# An antibody Fv at the glutamate site of a YopX domain protein

A glutamate on one strand of the target, a YopX protein domain-containing protein, is surrounded by polar and positively charged side chains from both chains of an antibody Fv.

Target sequence: MKQIRLGDFIEVTERLDQESFFGQLIDIAPCIWARGDFLRLVDDAGNEVQVNTVNIDMINGTVVGEIIRNAHGFMYCEEKI

Starting Fv: VH: EVQLQQSGPVLVKPGASVKISCKASGYTFTDHYMHWVRQSNGKSLEWIGRINPENGFISYKHNFKDKASLTVDKSSSTAYMELHSLTSEDSAVYYCARGSLGYWGQGTTLTVSS VL: QAVVTQESALTTSPGETVTLTCRSSTGPITPHSAFNWVQEKPDHLFTGLIAGTNNRAPGVPARFSGSLIGDKAALTITGAQTEDEAIYFCALNHRNVRVFGGGTKLTVL

Predicted structure:
């Protein structure tokens, strides 16, 4: 399991259209209307985005499995198939 | 067949707001992002933003975050863009486009005239 | 801030091979880059041609092909036809935004 912490810069790719998002992780919280958690990222130009963890296909170019929120941010497993 | 049908042309005065619709058919609406793009004076394309129709999550280009509001209605497979505080510089043709930019709406001409 | 650069205009003749290029100010365009080729024909008719390196959209003629040449994306039309006269845009995803090039006007004489 790898740990991502609040304040870390990450790139995530969603399964939906393989859209990519980048930025500093500034928040993670449970999504109250659906499964998963949402991440808030902000890039160096101030563009903020939200991504639901259930839609994430890759983190930093690596295919990922389960994503687990914890006190420091989140953890994930790498899947290489 | 994938189709994106946009609402008709709009003529408004400066300071107004307008809402442009984009009705999707021929695919599962929630399986693709919907993007919004404008073309001013037949020249350059500007990307405005995108919305995930499943959960309503939005990304805007920074300069459009106070100009545009993106929404969806899943029950009608329709995406909407509301444009606020319009000026003559917002006169353009506005397009919706599906995630991979393979399919585009026919465009909605917005004219802001004093 | 990312800038996507394309030739402003190119001229070709029917039957000729022409290559349009797309360059990013943020670094090389790679097989992992999210980018697209889009065609604009008269009266604001937009259609997607190619997603990524060479994934042709349904109904796009086989004479259109994509490739990577050095740091750039390339769109090649092998055996150009008069109906290929159009403006061709490259669009690249950079960070959280989509950035369009200025478009290449292709004239077929």
């Amino acid at each position: 399991m790898k740990q991502i912490r609040l304040g870390d810069f990450i790139e995530v790719t969603e399964r939906l259209d393989q859209e990519s998002f980048f930025g500093q992780l500034i928040d993670i919280a449970p999504c109250i209307w659906a499964r998963g958690d949402f991440l808030r990222l902000v890039d160096d130009a101030g563009n903020e985005v939200q991504v639901n963890t259930v839609n994430i296909d890759m983190i930093n170019g690596t295919v990922v499995g389960e994503i687990i929120r914890n006190a420091h941010g989140f953890m994930y497993c790498e899947e290489k198939i | 067949e994938v189709q994106l049908q946009q609402s008709g042309p709009v003529l408004v005065k400066p300071g107004a707001s307008v809402k442009i619709s984009c009705k999707a058919s021929g695919y599962t609406f929630t399986d693709h992002y919907m993007h919004w793009v404008r073309q001013s004076n037949g020249k350059s394309l500007e990307w405005i933003g995108r919305i995930n129709p499943e959960n309503g999550f939005i990304s805007y280009k920074h300069n459009f975050k106070d100009k545009a509001s993106l929404t969806v209605d899943k029950s009608s497979s329709t995406a909407y863009m509301e444009l606020h505080s319009l000026t003559s510089e917002d006169s353009a043709v506005y397009y919706c486009a599906r995630g991979s930019l393979g399919y585009w709406g026919q465009g909605t001409t917005l004219t802001v005239s004093s | 801030q990312a800038v996507v650069t394309q030739e402003s205009a190119l001229t070709t003749s029917p039957g000729e091979t022409v290559t349009l290029t797309c360059r990013s100010s943020t670094g090389p365009i790679t097989p992992h880059s999210a980018f697209n080729w889009v065609q604009e024909k008269p009266d604001h008719l937009f259609t997607g041609l190619i997603a990524g390196t060479n994934n042709r959209a349904p109904g796009v003629p086989a004479r259109f092909s994509g490739s990577l040449i050095g740091d750039k994306a390339a769109l090649t039309i092998t055996g150009a036809q008069t109906e290929d006269e159009a403006i061709y845009f490259c669009a690249l995803n950079h960070r959280n935004v989509r950035v369009f090039g200025g478009g290449t006007k292709l004239t077929v004489l």

Numbering runs sequentially along each chain rather than following an antibody scheme. All structures and binding effects described here are computed predictions, not laboratory measurements.

The glutamate is target Glu19. It forms salt bridges with heavy Arg50 and light Arg98 and a hydrogen bond with heavy His35. Each round is compared with the best design so far, initially the starting Fv.

## Heavy Tyr33, CDR-H2 and the light CDR3

Round 1 makes heavy Tyr33Leu with light Asn96Asp. The tyrosine hydrogen-bonds to target Glu14, bonds through its backbone to target Asp17, and lies against target Leu16, Glu19 and Phe21. The asparagine bonds to the backbone of target Phe22 and Asn47 and touches target Val49. The pair is predicted to be severely damaging. No reliable pose emerges, and neither replacement can be blamed separately.

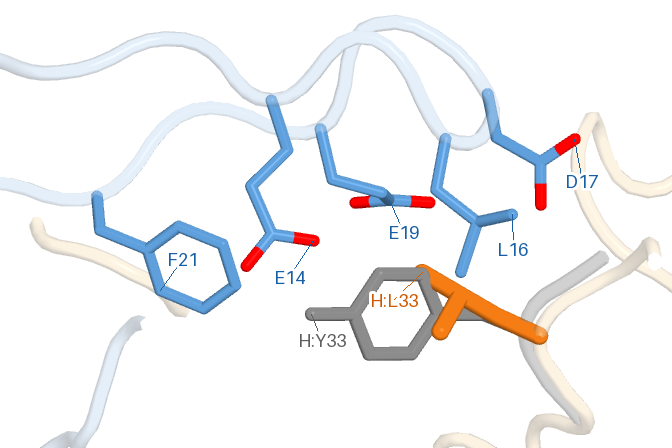
Heavy Tyr33Leu overlaid on the earlier pose near target Glu14, Asp17 and Glu19, with the old side chain gray, the new one orange and target residues blue. In every panel, a dashed line is a polar contact in that particular model; a bond that most other predictions lack is treated as absent in the text.

In round 2, heavy Tyr33His changes only the ring that reaches target Glu14. The result is a predicted loss, with the binding mode left uncertain. Histidine is aromatic and polar, but probably too short to reproduce the tyrosine's hydrogen bond and packing.

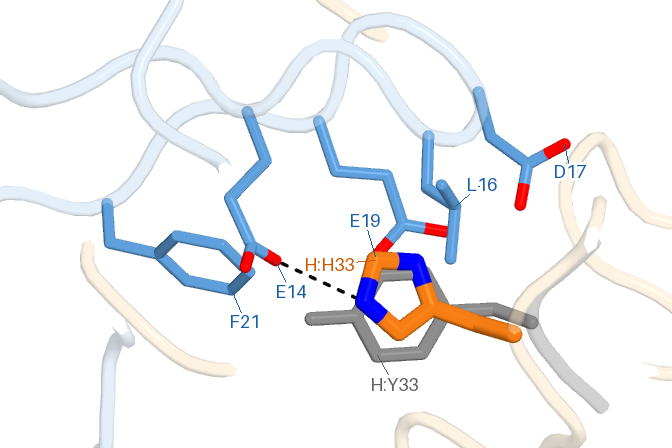
Heavy Tyr33His with target Glu14, Leu16, Asp17, Glu19 and Phe21.

Round 3 tests heavy Ile58Thr, where the isoleucine only grazes target Glu48. It is predicted to be tolerated but brings no gain, so it is not kept. Threonine makes no lasting contact, as suits a peripheral position, and heavy Arg50 loses its packing against target Glu19.

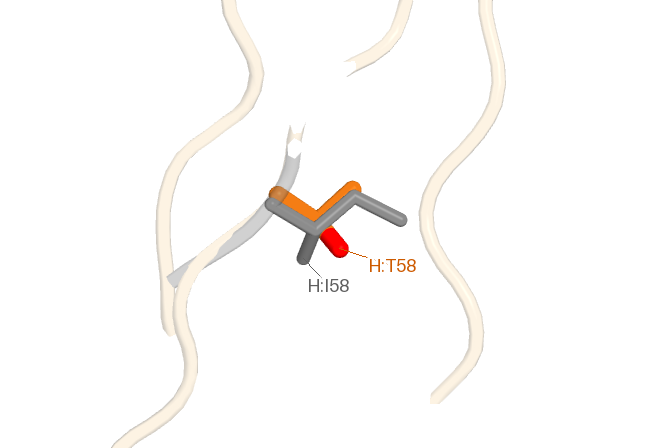
Heavy Ile58Thr, with no target residue near enough to draw.

Light Asn96Lys, in round 4, replaces the amide that bonds to the backbone of target Phe22 and Asn47. A large predicted loss follows, and the complex has no dependable pose. A long, charged lysine probably cannot fit where a short, neutral amide meets the target backbone.

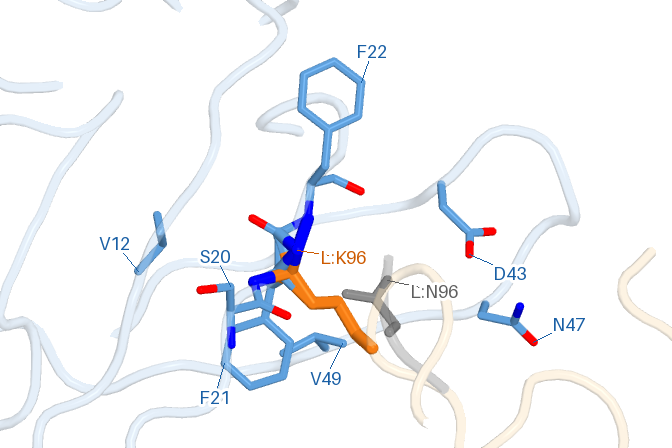
Light Asn96Lys among target Phe21, Phe22, Asp43, Asn47 and Val49.

Round 5 combines heavy Asn55Pro with light Val97Ile. The asparagine skims target Trp33, Asn52 and Asn55, and the valine skims target Asn47. The pair is predicted to be tolerated, without an advantage, and is set aside. Neither new residue holds a contact, but the pose shifts. Heavy Phe57 and Tyr60 gain contacts along target Asn47 to Val49, perhaps offsetting those heavy Tyr33 loses with target Leu16, Asp17 and Phe21.

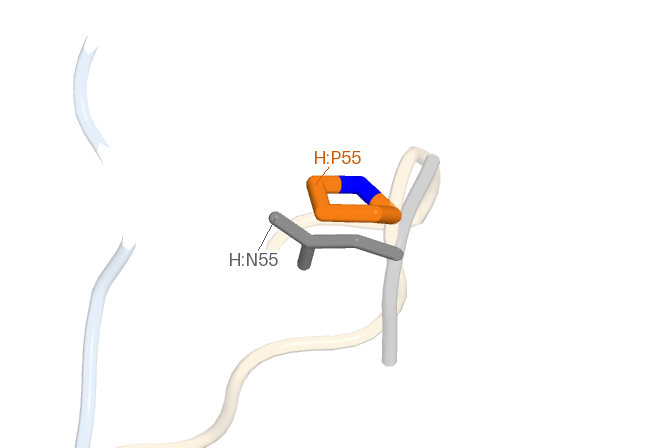
Heavy Asn55Pro, with the old binder overlaid on the new pose and no target residue in drawing range.

Round 6 pairs heavy Tyr33Phe with heavy Phe57Ile, changing the partner of target Glu14 and a ring that rests on target Trp33, Phe38 and Gln50 to Asn52. This is predicted to be damaging. Phe33 retains contact with target Asp17, Glu19 and Phe21 but, lacking a hydroxyl, loses the bond to Glu14. Ile57 reaches only target Val49 and Gln50. Either change could account for the loss.

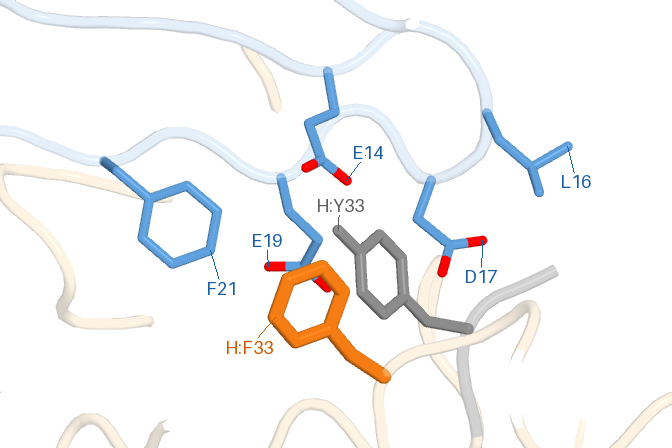
Heavy Tyr33Phe with target Glu14, Leu16, Asp17, Glu19 and Phe21.

## Around the target's acidic residues

Heavy Tyr33Asp, in round 7, exchanges the ring lying against target Glu14 and Glu19 for a short acid. The predicted loss is large, and no pose is well defined. Aspartate gives up the ring's packing and is probably repelled by both glutamates.

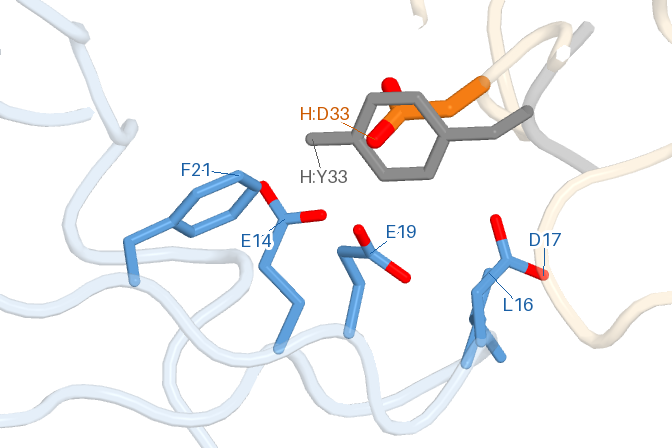
Heavy Tyr33Asp near target Glu14, Asp17 and Glu19.

Round 8 makes heavy Gly99Asp in CDR-H3, where the glycine lightly contacts target Asp17 and Glu19. The replacement is predicted to be severely damaging, leaving the Fv without a reliable placement. A side chain here may crowd the site or strain the loop, and a negative charge would probably add repulsion.

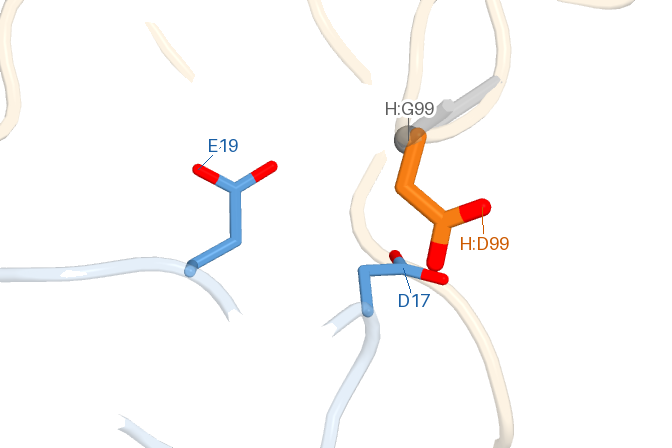
Heavy Gly99Asp overlaid on the earlier pose beside target Asp17 and Glu19.

In round 9, heavy Thr30Val/Asp31Ala alters residues that brush target Leu16 and, for the aspartate, target Asp17. Predicted binding is essentially unchanged, and the pair is not retained. The new residues make the same faint contacts, suggesting that this edge of CDR-H1 contributes little.

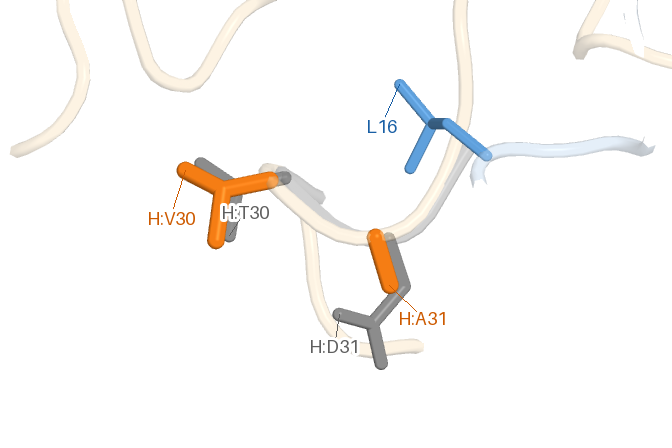
Heavy Thr30Val/Asp31Ala beside target Leu16.

## Heavy Arg50 and Gly99 at target Glu19

Round 10 introduces heavy Arg50Pro/Asn55Phe. The arginine pairs with target Glu19 and leans on target Phe21, while the asparagine sits at the rim near target Trp33. The outcome is a predicted loss with an unresolved pose. Proline cannot form the salt bridge, although the phenylalanine may share responsibility.

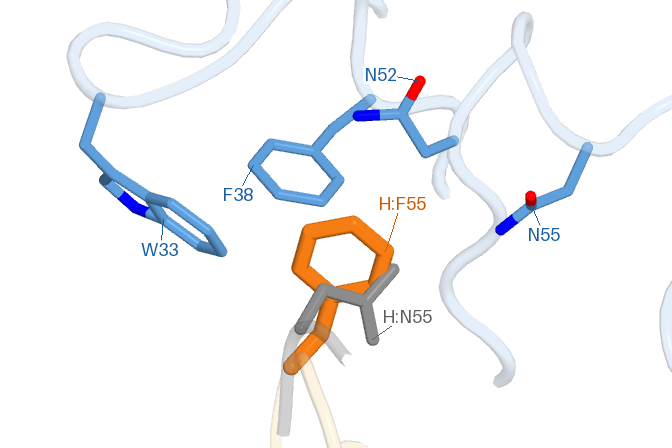
Heavy Asn55Phe near target Trp33, Phe38, Asn52 and Asn55.

Heavy Arg50Ile and light Val97His, in round 11, change that same salt-bridging residue and a marginal contact with target Asn47. Together they are predicted to be highly damaging, and no convincing complex forms. Isoleucine offers target Glu19 no polar partner, but its effect is not separated from the histidine's.

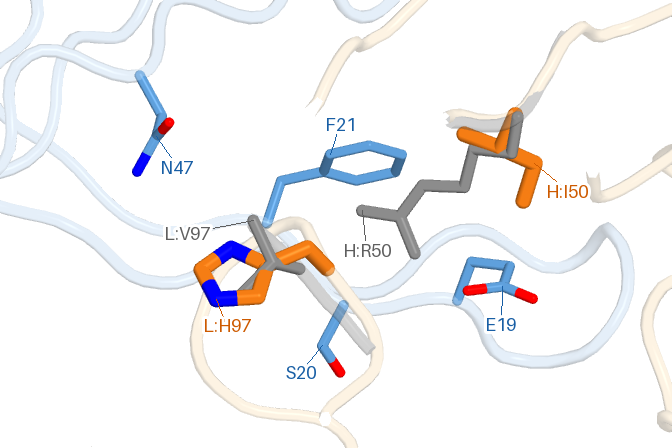
Heavy Arg50Ile and light Val97His overlaid on the earlier pose near target Glu19, Phe21 and Asn47.

Round 12 makes heavy Arg50Tyr alone, replacing the arginine that contacts target Glu19 and Phe21. This gives a large predicted loss and no trustworthy pose. Tyrosine offers a ring and a hydrogen-bond donor, so the missing ingredient is probably arginine's positive charge or flexible reach.

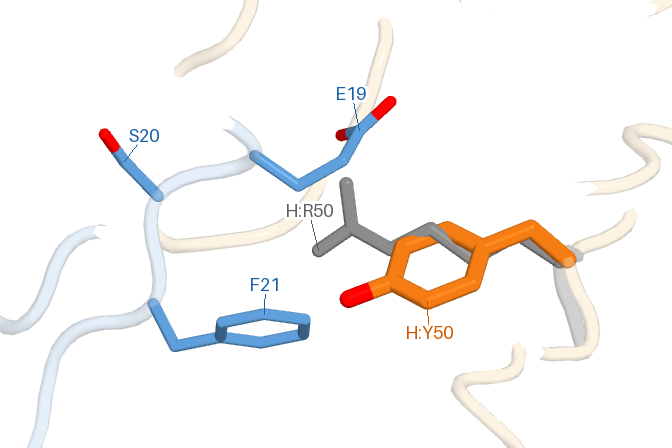
Heavy Arg50Tyr overlaid on the earlier pose with target Glu19, Ser20 and Phe21.

Round 13 tests heavy Ile58Thr/Gly99Gln, at positions lightly touching target Glu48 and target Asp17 and Glu19, respectively. The pair is predicted to be severely damaging, and the binding mode is uncertain. Because Ile58Thr alone is tolerated, the glutamine is the likely cause. It is uncharged, which points to limited space or a need for glycine's flexibility.

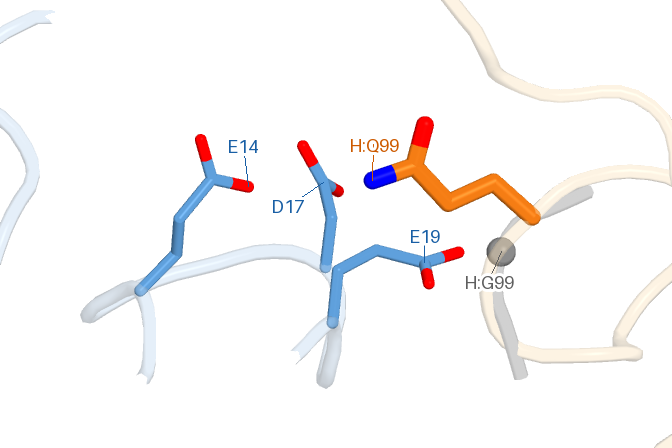
Heavy Gly99Gln near target Glu14, Asp17 and Glu19.

In round 14, heavy Tyr33Arg/Gly99Asn replaces the tyrosine bonded to target Glu14 and the glycine beside target Glu19. A predicted loss results, with no settled pose. Arginine might seem suited to this acidic surface, but any benefit does not outweigh removing the ring and adding a side chain at position 99.

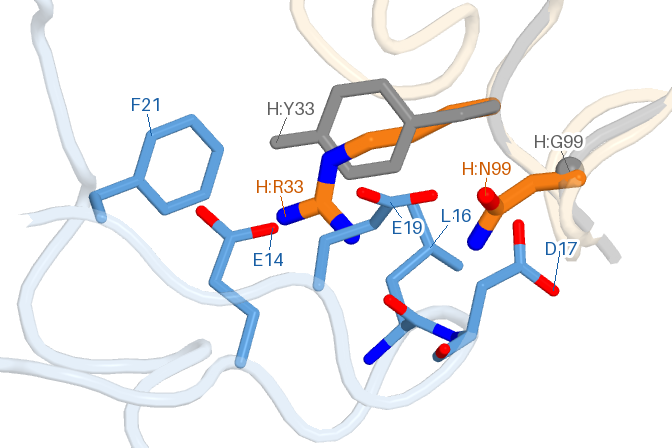
Heavy Tyr33Arg/Gly99Asn overlaid on the earlier pose near target Glu14, Asp17 and Glu19.

## The light CDR1 and heavy CDR3 loops

Round 15 makes light Ile29Val/Pro31Glu, where neither original residue keeps contact with the target. The pair is predicted to be advantageous and becomes the best design so far. The new residues also stay off the target. Light Asn96 gains packing against target Phe21, while heavy Tyr33 loses it and heavy Arg50 no longer packs against target Glu19. These contacts do not explain the gain, though an indirect effect on loop shape is possible.

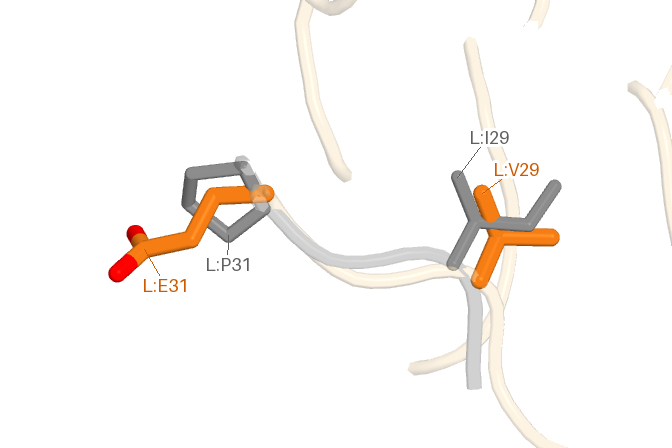
Light Ile29Val/Pro31Glu, with the old binder overlaid on the new pose and no target residue close enough to show.

Heavy Ser100Gly, in round 16, trims a residue that just reaches target Asp17. It yields a predicted gain and is carried forward with the light-chain pair. Gly100 lightly contacts both target Asp17 and Glu19, although light Arg98 loses its salt bridge to Glu19. Removing the side chain may let the loop settle closer to the glutamate.

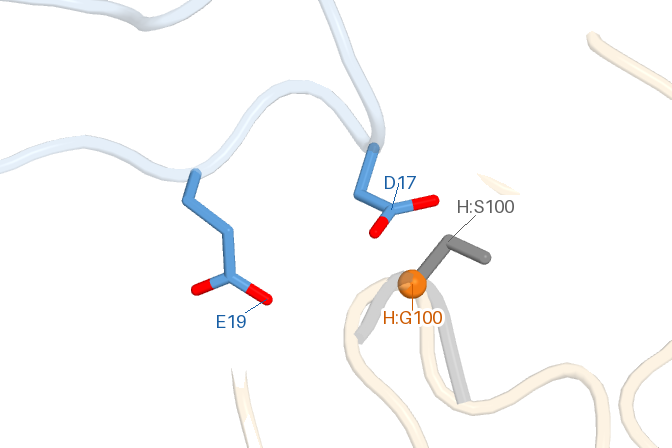
Heavy Ser100Gly beside target Asp17 and Glu19.

## Heavy His35 and the CDR-H2 surface

Round 17 applies heavy His35Phe/Arg50Gly to residues that hold target Glu19 by a hydrogen bond and a salt bridge. The predicted loss is large, and the Fv has no reliable pose. Neither new residue can supply those interactions, so the carboxylate probably lacks adequate partners. The histidine's own share is unknown.

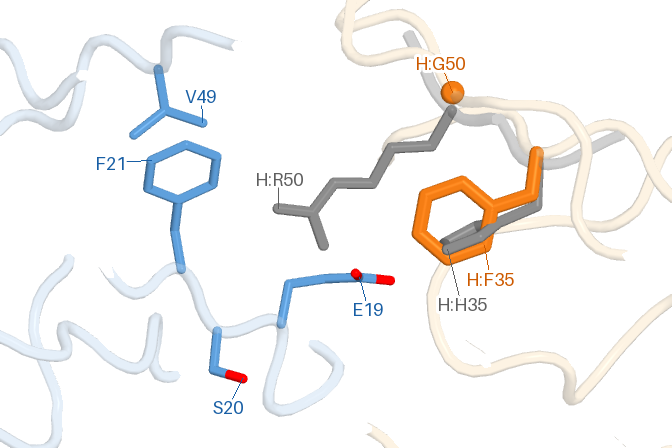
Heavy His35Phe/Arg50Gly overlaid on the earlier pose near target Glu19, Ser20, Phe21 and Val49.

Round 18 tests heavy Phe57Leu/Ile58Thr. In the best design so far, the phenylalanine rests only on target Gln50 and the isoleucine grazes target Glu48. The pair is predicted to be advantageous and is kept. The pose shifts, laying Leu57 along target Glu48, Val49 and Gln50, with Thr58 just reaching target Asn47 and Glu48. Heavy Lys65 bonds to the backbone of target Ala45, light Asn93 bonds to target Ser20, and light Arg98 regains its salt bridge, while heavy His32 loses packing against target Asp17. Leucine may fit this strand better than a rigid ring, but it is never tested without the threonine.

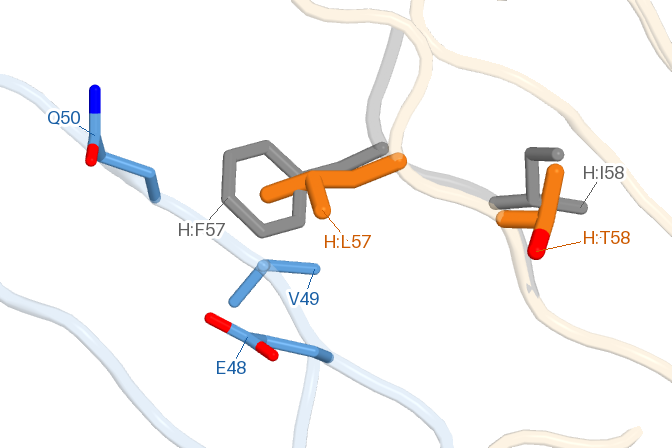
Heavy Phe57Leu/Ile58Thr with target Glu48, Val49 and Gln50.

## The resulting interface

The best design overall carries heavy Phe57Leu/Ile58Thr/Ser100Gly and light Ile29Val/Pro31Glu. It shows a large predicted gain over the starting Fv, and its interface is modelled with confidence.

Final Fv: VH: EVQLQQSGPVLVKPGASVKISCKASGYTFTDHYMHWVRQSNGKSLEWIGRINPENGLTSYKHNFKDKASLTVDKSSSTAYMELHSLTSEDSAVYYCARGGLGYWGQGTTLTVSS VL: QAVVTQESALTTSPGETVTLTCRSSTGPVTEHSAFNWVQEKPDHLFTGLIAGTNNRAPGVPARFSGSLIGDKAALTITGAQTEDEAIYFCALNHRNVRVFGGGTKLTVL

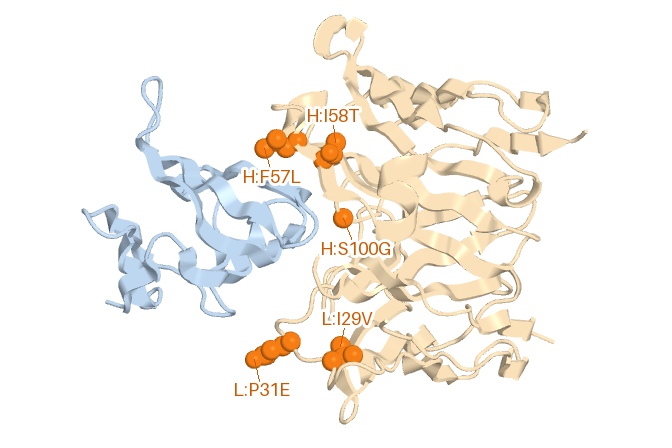
The whole final complex, with the target pale blue, the binder pale orange and side chains that differ from the start as orange spheres.

The predictions favor surrounding target Glu19 with positive charges and hydrogen-bond donors: heavy Arg50, heavy His35, light Arg98 and the backbone of heavy Gly100. They favor tyrosine at heavy 33, whose ring and hydroxyl engage target Glu14, with heavy His32 bonding to target Asp17 nearby. Glycine is preferred at heavy 99 and 100. Light 96 suits a short, neutral amide, which in the final model packs against target Phe21 and Phe22 and bonds to target Asp43 and the Phe22 backbone. Leucine at heavy 57, alongside Thr58, suits the strand from target Glu48 to Gln50.

The predictions disfavor replacing heavy Arg50 or Tyr33, adding a side chain at heavy 99, placing acids next to the target's acidic cluster, and putting lysine at light 96. Heavy 30, 31, 55 and 58 and light 97 appear more permissive, and residues outside the contact surface, as in the light CDR1, are also worth varying.